The target is a bacterial nucleotide kinase. Its binding site spans two helical stretches and the neighboring loops, where charged side chains surround a small nonpolar patch and exposed backbone.

Target sequence: MVFIITGGVNTGKTTLFERIHKRQGGGGFSLPKIIVNNQFKGYWIKDLNTGEKTEFALIESMDGYLYKMGRFYFLPQGMEFARRIYKKAIETEEKNFFIDEIGPLELEDKGFSHIFRDALTSFENIYVVVRESCLDDVIREFGLNEYKLVRKDGGI

The starting design is a 66-residue, three-helix minibinder: MKKPTDEELLQAFFEALRRIKKYKKEDPKFFAKLLKRVIKYFAPRGLFKNPKVRKEAEKEILKILQ

Predicted structure:
């Protein structure tokens, strides 16, 4: 089953996502903010099980980025880390896989698009965070024929 | 929610096999685990119910194992 955790900006989607992960278990990752001296610098990618993290996207230009989208420079190490998390979840026979988040980048066949497509046919349950503004497009683009919406007040 | 047709189910299975094929040489143990999971995903969805669809699915499994 695909469980879509959705809502508007700052509606506690990441908190709900992490709570569900603690309860259900499984492999996966999230994208916590990088804050330095009260300034937003980009996003980490964090392993939900180990807490290990690396830089995923930065707002400062640097050499060796994969691609730029808006103000963000996306790093190859972040995608490599996501793939290792996916592989580990298969190798340790996890039933569930957790992705925070699927959005505009993935609708352009970048970011976690390929990991999400692979996970959709290799796990019993998938938990994904999707903004409400992208919801219909994500359902259509990824061919989500069976899914359940999860909102803060309508939780699992 | 719309259920896929038998042809849509078969094409989705073929696409899933194409996505994992790269692991066959790279990491054979991982490939074997992943192939089993893909088959386990599609089986309860009816991949093996229709004899024509089953035959095509089994043919592709044998091909990827060679």
């Amino acid at each position: 089953m695909v469980f879509i955790i959705t809502g508007g900006v700052n509606t506690g989607k990441t908190t709900l996502f992490e709570r569900i992960h603690k309860r259900q278990g499984g492999g996966g990752f999230s994208l916590p903010k990088i804050i330095v001296n009260n300034q937003f610098k980009g996003y980490w990618i964090k392993d939900l099980n180990t807490g290990e993290k690396t830089e995923f996207a930065l707002i400062e230009s640097m050499d060796g980025y994969l691609y730029k989208m808006g103000r963000f420079y996306f790093l190859p190490q972040g995608m490599e880390f996501a793939r290792r998390i996916y592989k580990k979840a298969i190798e340790t026979e996890e039933k569930n896989f957790f992705i925070d988040e699927i959005g505009p980048l993935e609708l352009e066949d970048k970011g976690f698009s390929h990991i999400f497509r692979d996970a959709l046919t290799s796990f019993e349950n998938i938990y994904v965070v999707v903004r409400e503004s992208c919801l219909d497009d994500v359902i259509r683009e990824f061919g989500l024929n069976e899914y359940k919406l999860v909102r803060k007040d309508g939780g699992i | 929610m719309k259920k896929p047709t038998d042809e849509e189910l078969l094409q989705a299975f073929f696409e899933a096999l194409r996505r994992i094929k790269k692991y066959k040489k790279e990491d054979p143990k991982f490939f074997a685990k992943l192939l089993k999971r893909v088959i386990k995903y599609f089986a309860p969805r009816g991949l093996f119910k229709n004899p024509k669809v089953r035959k095509e699915a089994e043919k592709e499994i044998l091909k990827i194992l060679q």

Binder helix 1 sets A16 against target T121 and R19 beside target D118. Binder D27, in the following loop, pairs with target K87, while helix 2 covers target I90 and T121. All structures and binding effects described here are computed, and none has been measured. Each variant is built on the current lead, initially the starting design, and compared with it. Mutations always refer to the binder.

## Variant 1: M1Q and R37V

M1Q with R37V ranks far worse than the starting design. Binder M1 only grazes target N145, but R37, on helix 2, lies against target I90, S122 and F123 and hydrogen-bonds to the backbone of E94 and S122. Valine has neither that reach nor side-chain donors, making it the likelier cause, although the variant cannot be placed reliably on the target.

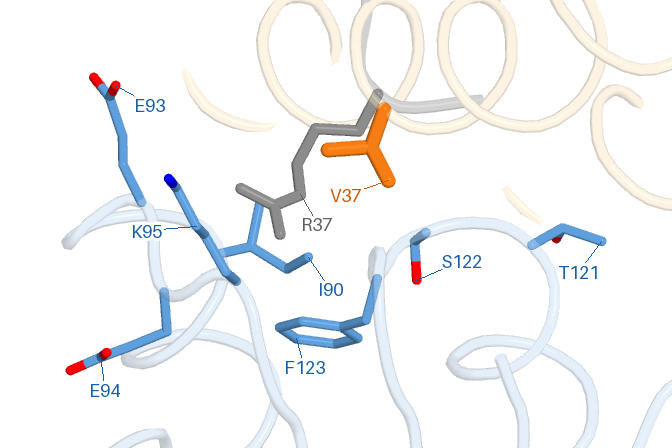
R37V overlaid on the earlier pose, with the old side chain gray, the new one orange and target residues, including I90, E94 and S122, blue. Dashes in these pictures mark polar contacts in a single prediction; a bond that most other predictions lack is treated as absent in the text.

## Variant 2: R19H and L34M

The pair R19H and L34M is strongly disfavored by the calculation. Binder R19 forms a salt bridge with target D118, hydrogen-bonds to H114 and rests along R117 despite their like charges. Binder L34 meets target I90. A shorter, mostly neutral histidine would probably lose the salt bridge, but no dependable binding geometry emerges, and the methionine may share the blame.

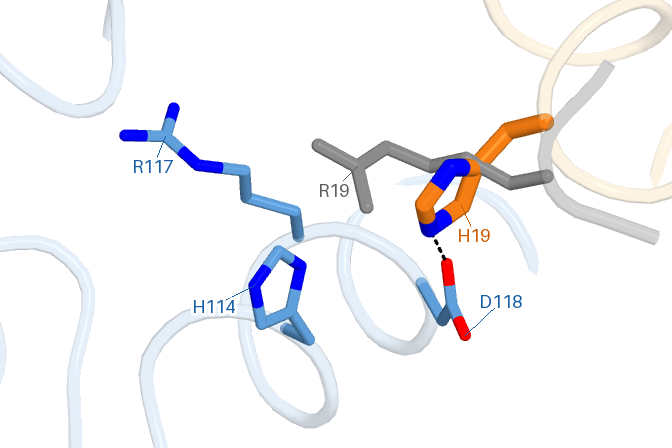
R19H beside target H114, R117 and D118.

## Variant 3: K2H

K2H leaves the ranking essentially unchanged and is not kept. In the binder's N-terminal loop, lysine and histidine alike only brush target N145, so there seems little to gain or lose.

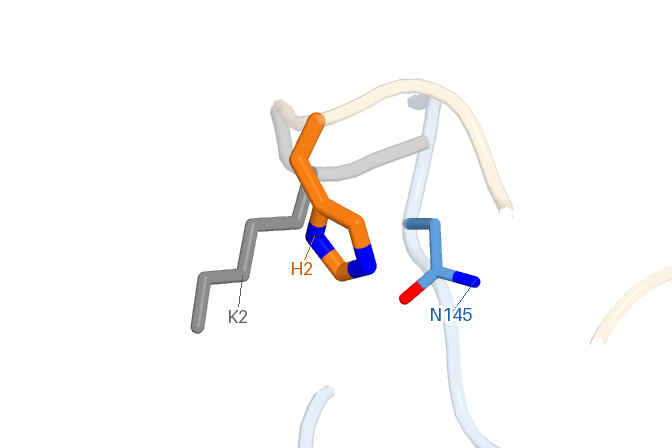
K2H near target N145.

## Variant 4: K2T

With K2T, predicted binding again stays level, and the current lead stands. The small, branched threonine keeps the same marginal contact with target N145, suggesting that length and charge matter little here.

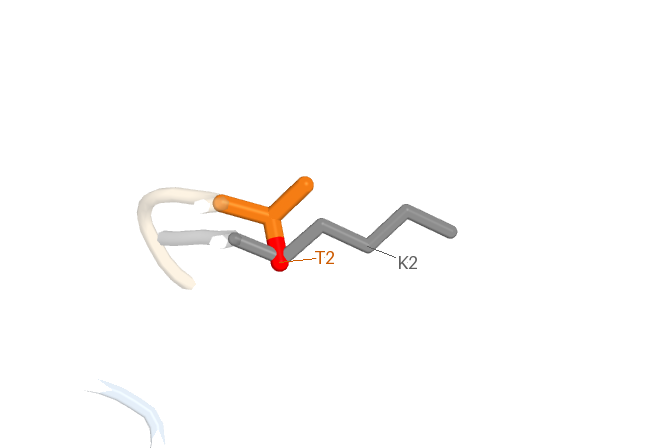
K2T, with no target residue close enough to be drawn.

## Variant 5: R19K and K33R

Together, R19K and K33R are predicted to weaken binding greatly. In the current lead, binder K33 hydrogen-bonds to the backbone of target E91, while binder R19 engages target H114 and D118. Both mutations preserve charge, yet the complex can no longer be modelled with confidence. Geometry may be the reason, since lysine's amine cannot reproduce the flat array of donors in arginine's guanidinium group.

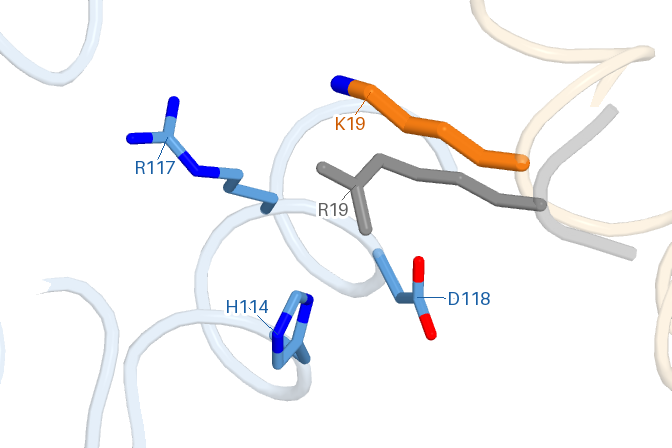
R19K with target H114, R117 and D118.

## Variant 6: R19K and R37Q

Combining R19K with R37Q ranks far worse. Both of the binder's interface arginines change at once, and its placement becomes uncertain. Glutamine can donate hydrogen bonds, but it may be too short to span the backbone of target E94 and S122.

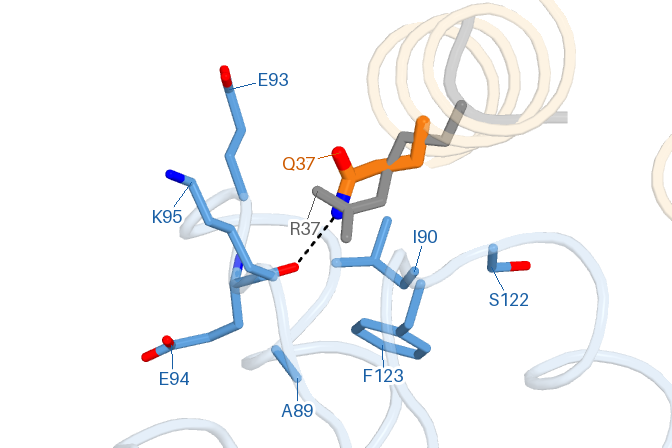
R37Q among target I90, E93, E94, S122 and F123.

## Variant 7: F30W and R37F

The calculation heavily disfavors F30W with R37F. Binder F30 nestles against target K87, I90 and E91, where tryptophan may be too bulky. Phenylalanine at binder position 37 offers nonpolar surface but cannot replace the arginine's hydrogen bonds. With no trustworthy model of the complex, both explanations remain inferences.

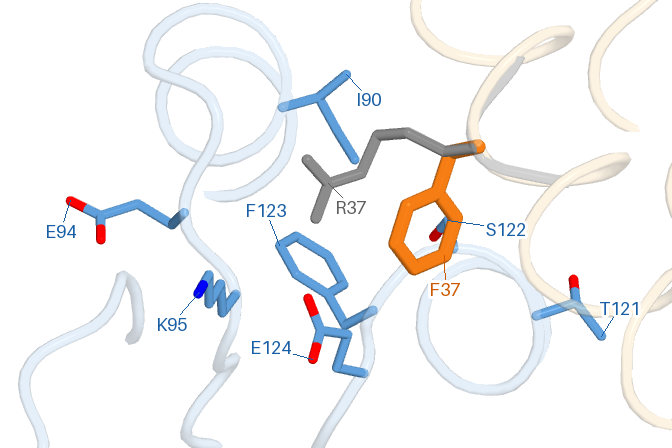
R37F overlaid on the earlier pose, near target I90, E94, S122 and F123.

## Variant 8: M1N and L62K

M1N with L62K ranks better and becomes the current lead. Where methionine only skimmed target N145, binder N1 hydrogen-bonds to the backbone of target Y147, a natural role for an amide. Binder position 62, on helix 3, has no lasting target contact before or after. The new bond is a plausible explanation, but neither mutation is tested alone.

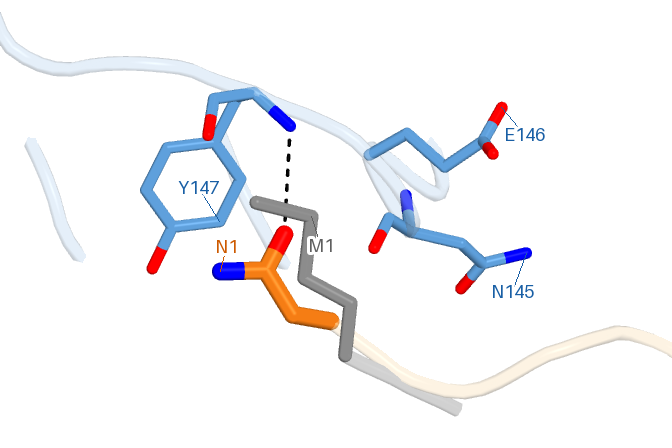
M1N beside target N145, E146 and Y147.

## Variant 9: R19K and D27Y

R19K plus D27Y is predicted to destabilize the complex severely. Tyrosine removes the charge that binder D27 uses to pair with target K87, and lysine changes the partner of target D118. No reliable arrangement is found, as in the other variants carrying R19K, which casts suspicion on that shared mutation.

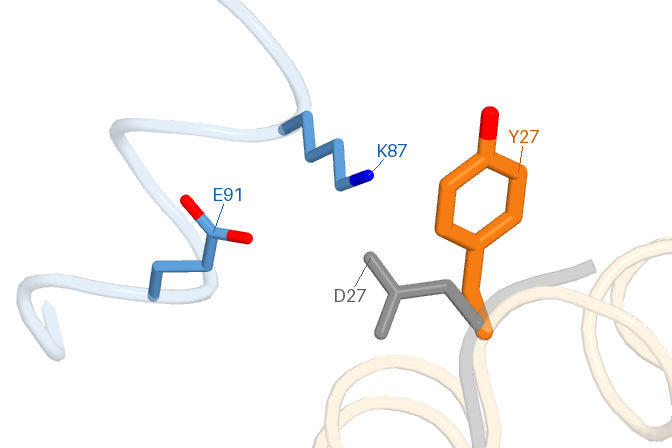
D27Y overlaid on the earlier pose, with target K87 and E91.

## Variant 10: D27Y and F30H

Pairing D27Y with F30H also ranks far worse. Tyrosine cannot keep the salt bridge to target K87, and histidine offers a smaller, more polar ring to target I90. These neighboring changes may loosen the same edge of the interface, though the modelled complex is too uncertain to show it.

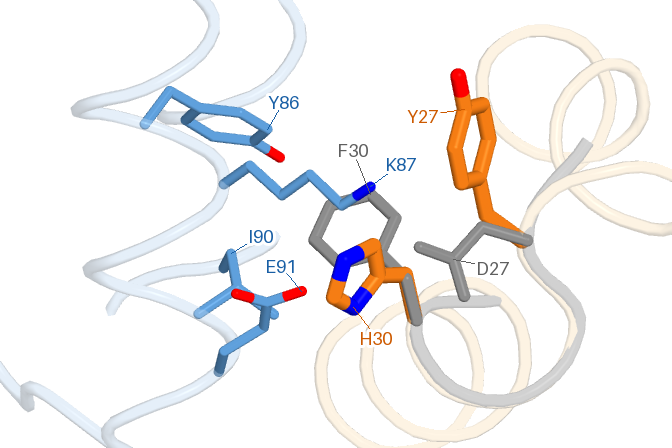
F30H and D27Y overlaid on the earlier pose, with target Y86, K87, I90 and E91.

## Variant 11: K22A

K22A makes no appreciable difference to the ranking and is not carried forward. Binder K22, on helix 1, sits near the positive target R83, whereas alanine has no steady contact. Any repulsion relieved is probably weak, perhaps because these flexible side chains can move apart.

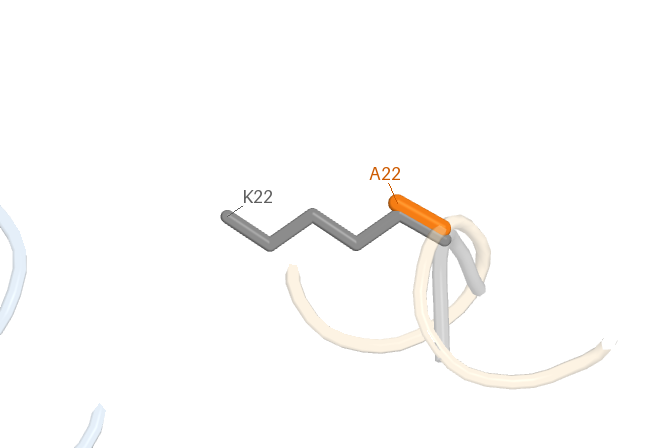
K22A, with no target residue near enough to be shown.

## Variant 12: D27E and R37Q

D27E with R37Q is disfavored by the calculation. Binder E27 retains the salt bridge to target K87 and no longer sits close to target E91. Binder Q37, however, touches only target S122, giving up arginine's packing with I90, E93 and F123 and its hydrogen bonds to the backbone of E93, E94 and S122. That loss seems to outweigh even a new salt bridge between binder K22 and target D118.

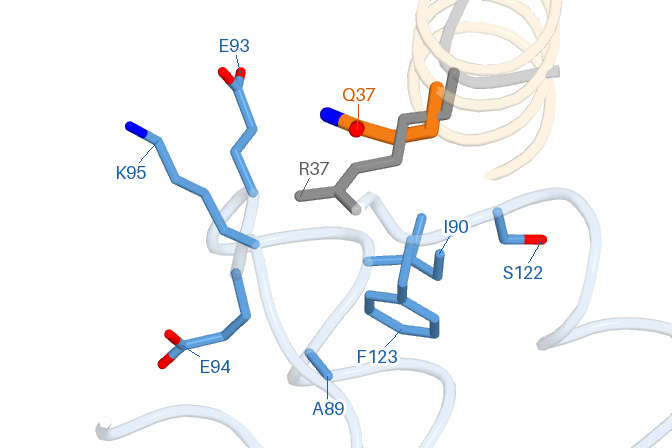
R37Q with target I90, E93, E94, S122 and F123.

## Variant 13: K2R and Y41N

K2R and Y41N together are predicted to strengthen binding, and both join the current lead. On helix 2, binder Y41 lay against target L120 and T121. The smaller N41 keeps contact with T121 and hydrogen-bonds to the backbone of target F123, while binder R2 makes a main-chain hydrogen bond with the backbone of target N145.

Elsewhere, binder R19 and R45 gain bonds to the backbone of target H114 and L120, respectively, and binder K33 settles against target I90. Removing the bulky ring may let helix 2 sit more snugly, though this variant cannot apportion the credit.

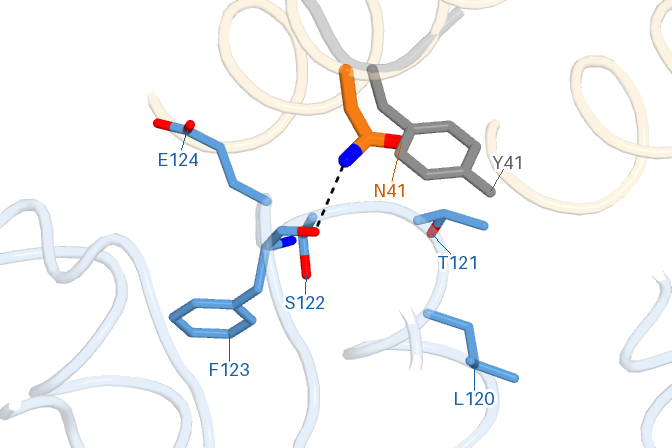
Y41N beside target L120, T121, S122, F123 and E124.

## Variant 14: N1E and R19I

N1E with R19I ranks worse than the current lead. Binder E1 loses the hydrogen bond to target Y147 and brings a negative charge near target E146. Binder I19 leans on target D118 and T121 but cannot form arginine's salt bridge or its bonds to H114. The link from binder R2 to target N145 also disappears. New contacts, including a hydrogen bond from binder Y23 to target D118, apparently compensate only in part.

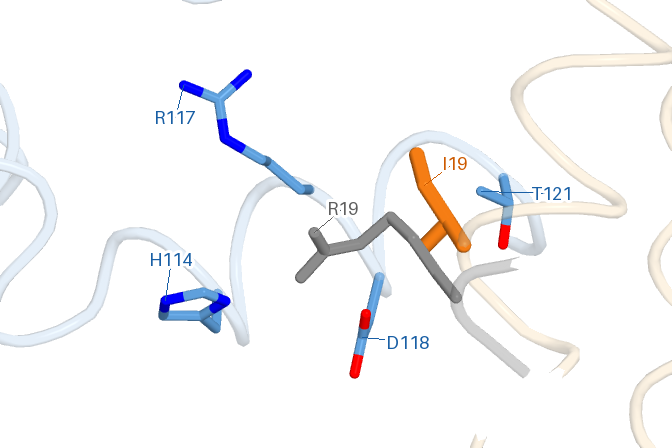
R19I among target H114, R117, D118 and T121.

## Variant 15: R2Q and R19Q

The combination of R2Q and R19Q is predicted to weaken binding sharply. Binder Q2 preserves the main-chain bond with target N145, whereas Q19 loses the bonds to target H114 and scarcely reaches R117 and D118. This points to position 19, where glutamine seems to supply neither arginine's polar network nor isoleucine's packing.

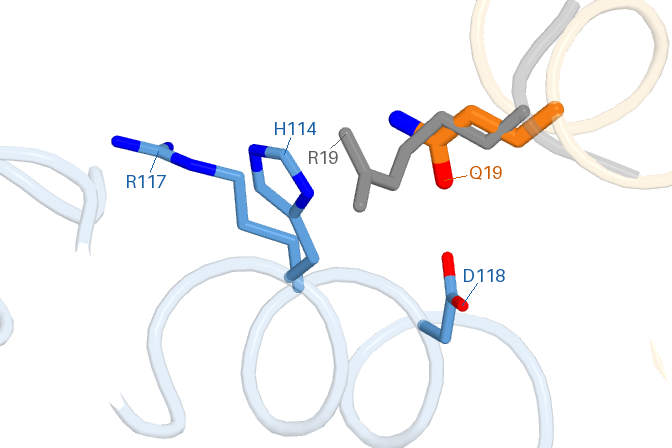
R19Q near target H114, R117 and D118.

## Variant 16: R2H and K3R

R2H with K3R ranks about level with the current lead, which stays. Binder H2 still bonds to target N145 through the main chain, an interaction that needs no particular side chain. Binder position 3 loses a faint contact with target E146, and binder P4 gains one with N145, with little apparent net effect.

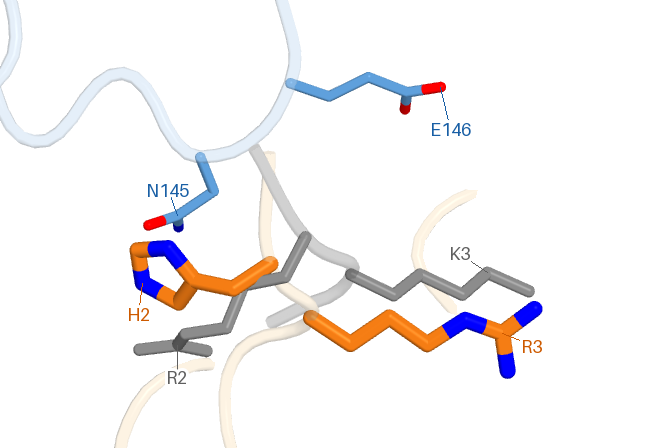
R2H and K3R beside target N145 and E146.

## Variant 17: N1M and R2K

Restoring the original residues with N1M and R2K has little effect on predicted binding, and the current lead is retained. Binder M1 rests on target N145, and the terminal hydrogen bonds to target Y147 and N145 vanish, as does the bond from binder R19 to the backbone of target H114. These bonds thus appear dispensable here, which suggests that Y41N mattered more than K2R in variant 13.

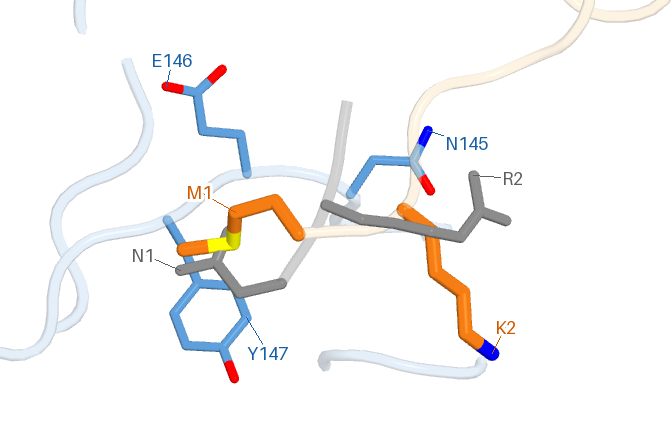
N1M and R2K with target N145, E146 and Y147.

## Variant 18: P44K

P44K is predicted to stabilize the complex and enters the current lead. Proline at this helix 2 position has no steady target contact, whereas lysine forms a salt bridge with target E124. Binder N41 trades its packing against target T121 for a bond to that residue's backbone, binder V38 meets target S122, and binder R2 adds a main-chain bond to target E146. The gain belongs to this single mutation, and may reflect both the charge pair and the removal of a proline, which tends to distort helices.

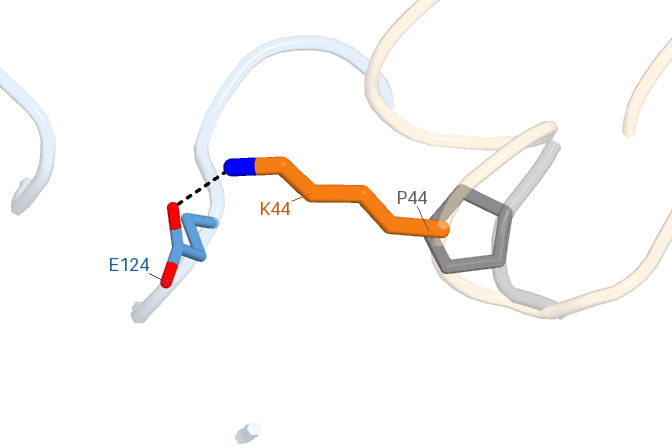
P44K and target E124.

## Variant 19: N1M and K33A

N1M with K33A ranks worse and is not kept. Binder K33 lies across target I90 and E91, bonds to the E91 backbone and forms a salt bridge with E93, while alanine hardly reaches I90. The binder's N-terminus also loses its hydrogen bonds to target N145, E146 and Y147. Because N1M is tolerated in variant 17, K33A is the likelier cause, although the backgrounds differ.

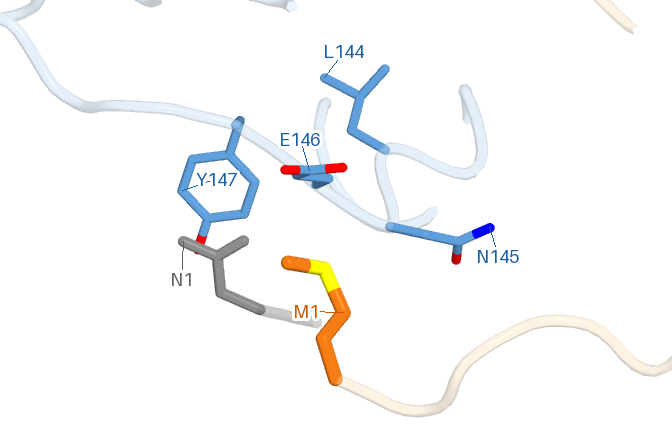
N1M near target L144, N145, E146 and Y147.

## The final design and what the target wants

The best design is variant 18, which carries M1N, K2R, Y41N, P44K and L62K. It ranks far better than the start, and its interface is predicted with confidence.

Final sequence: NRKPTDEELLQAFFEALRRIKKYKKEDPKFFAKLLKRVIKNFAKRGLFKNPKVRKEAEKEIKKILQ

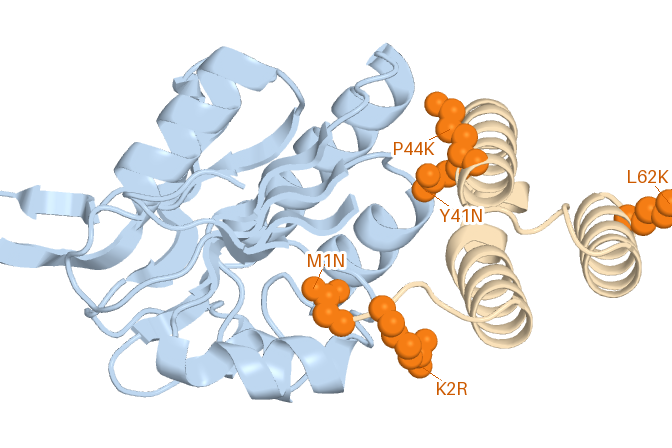
The whole final complex, with the target pale blue, the binder pale orange and side chains that differ from the start as orange spheres.

The predictions favor arginine at binder position 19, facing target H114 and D118, and at 37, reaching the backbone of target E94 and S122. Every variant replacing either ranks worse, though each also carries a second mutation. The favored designs keep nonpolar binder residues against the target, with F30 and L34 on I90 and A16 and F42 on T121, although the latter pair is never varied.

Around this core, the calculation favors an acidic residue at binder position 27 for target K87, lysines at 33 and 44 for target E93 and E124, and probably a small amide at 41 for the backbone near target F123. Binder positions 2, 3 and 22 appear tolerant, and position 1 accepts asparagine or methionine. The changes to avoid, on these predictions, are shortening the long basic side chains at 19, 33 and 37, removing the charge at 27, and treating lysine as an equivalent of arginine at 19.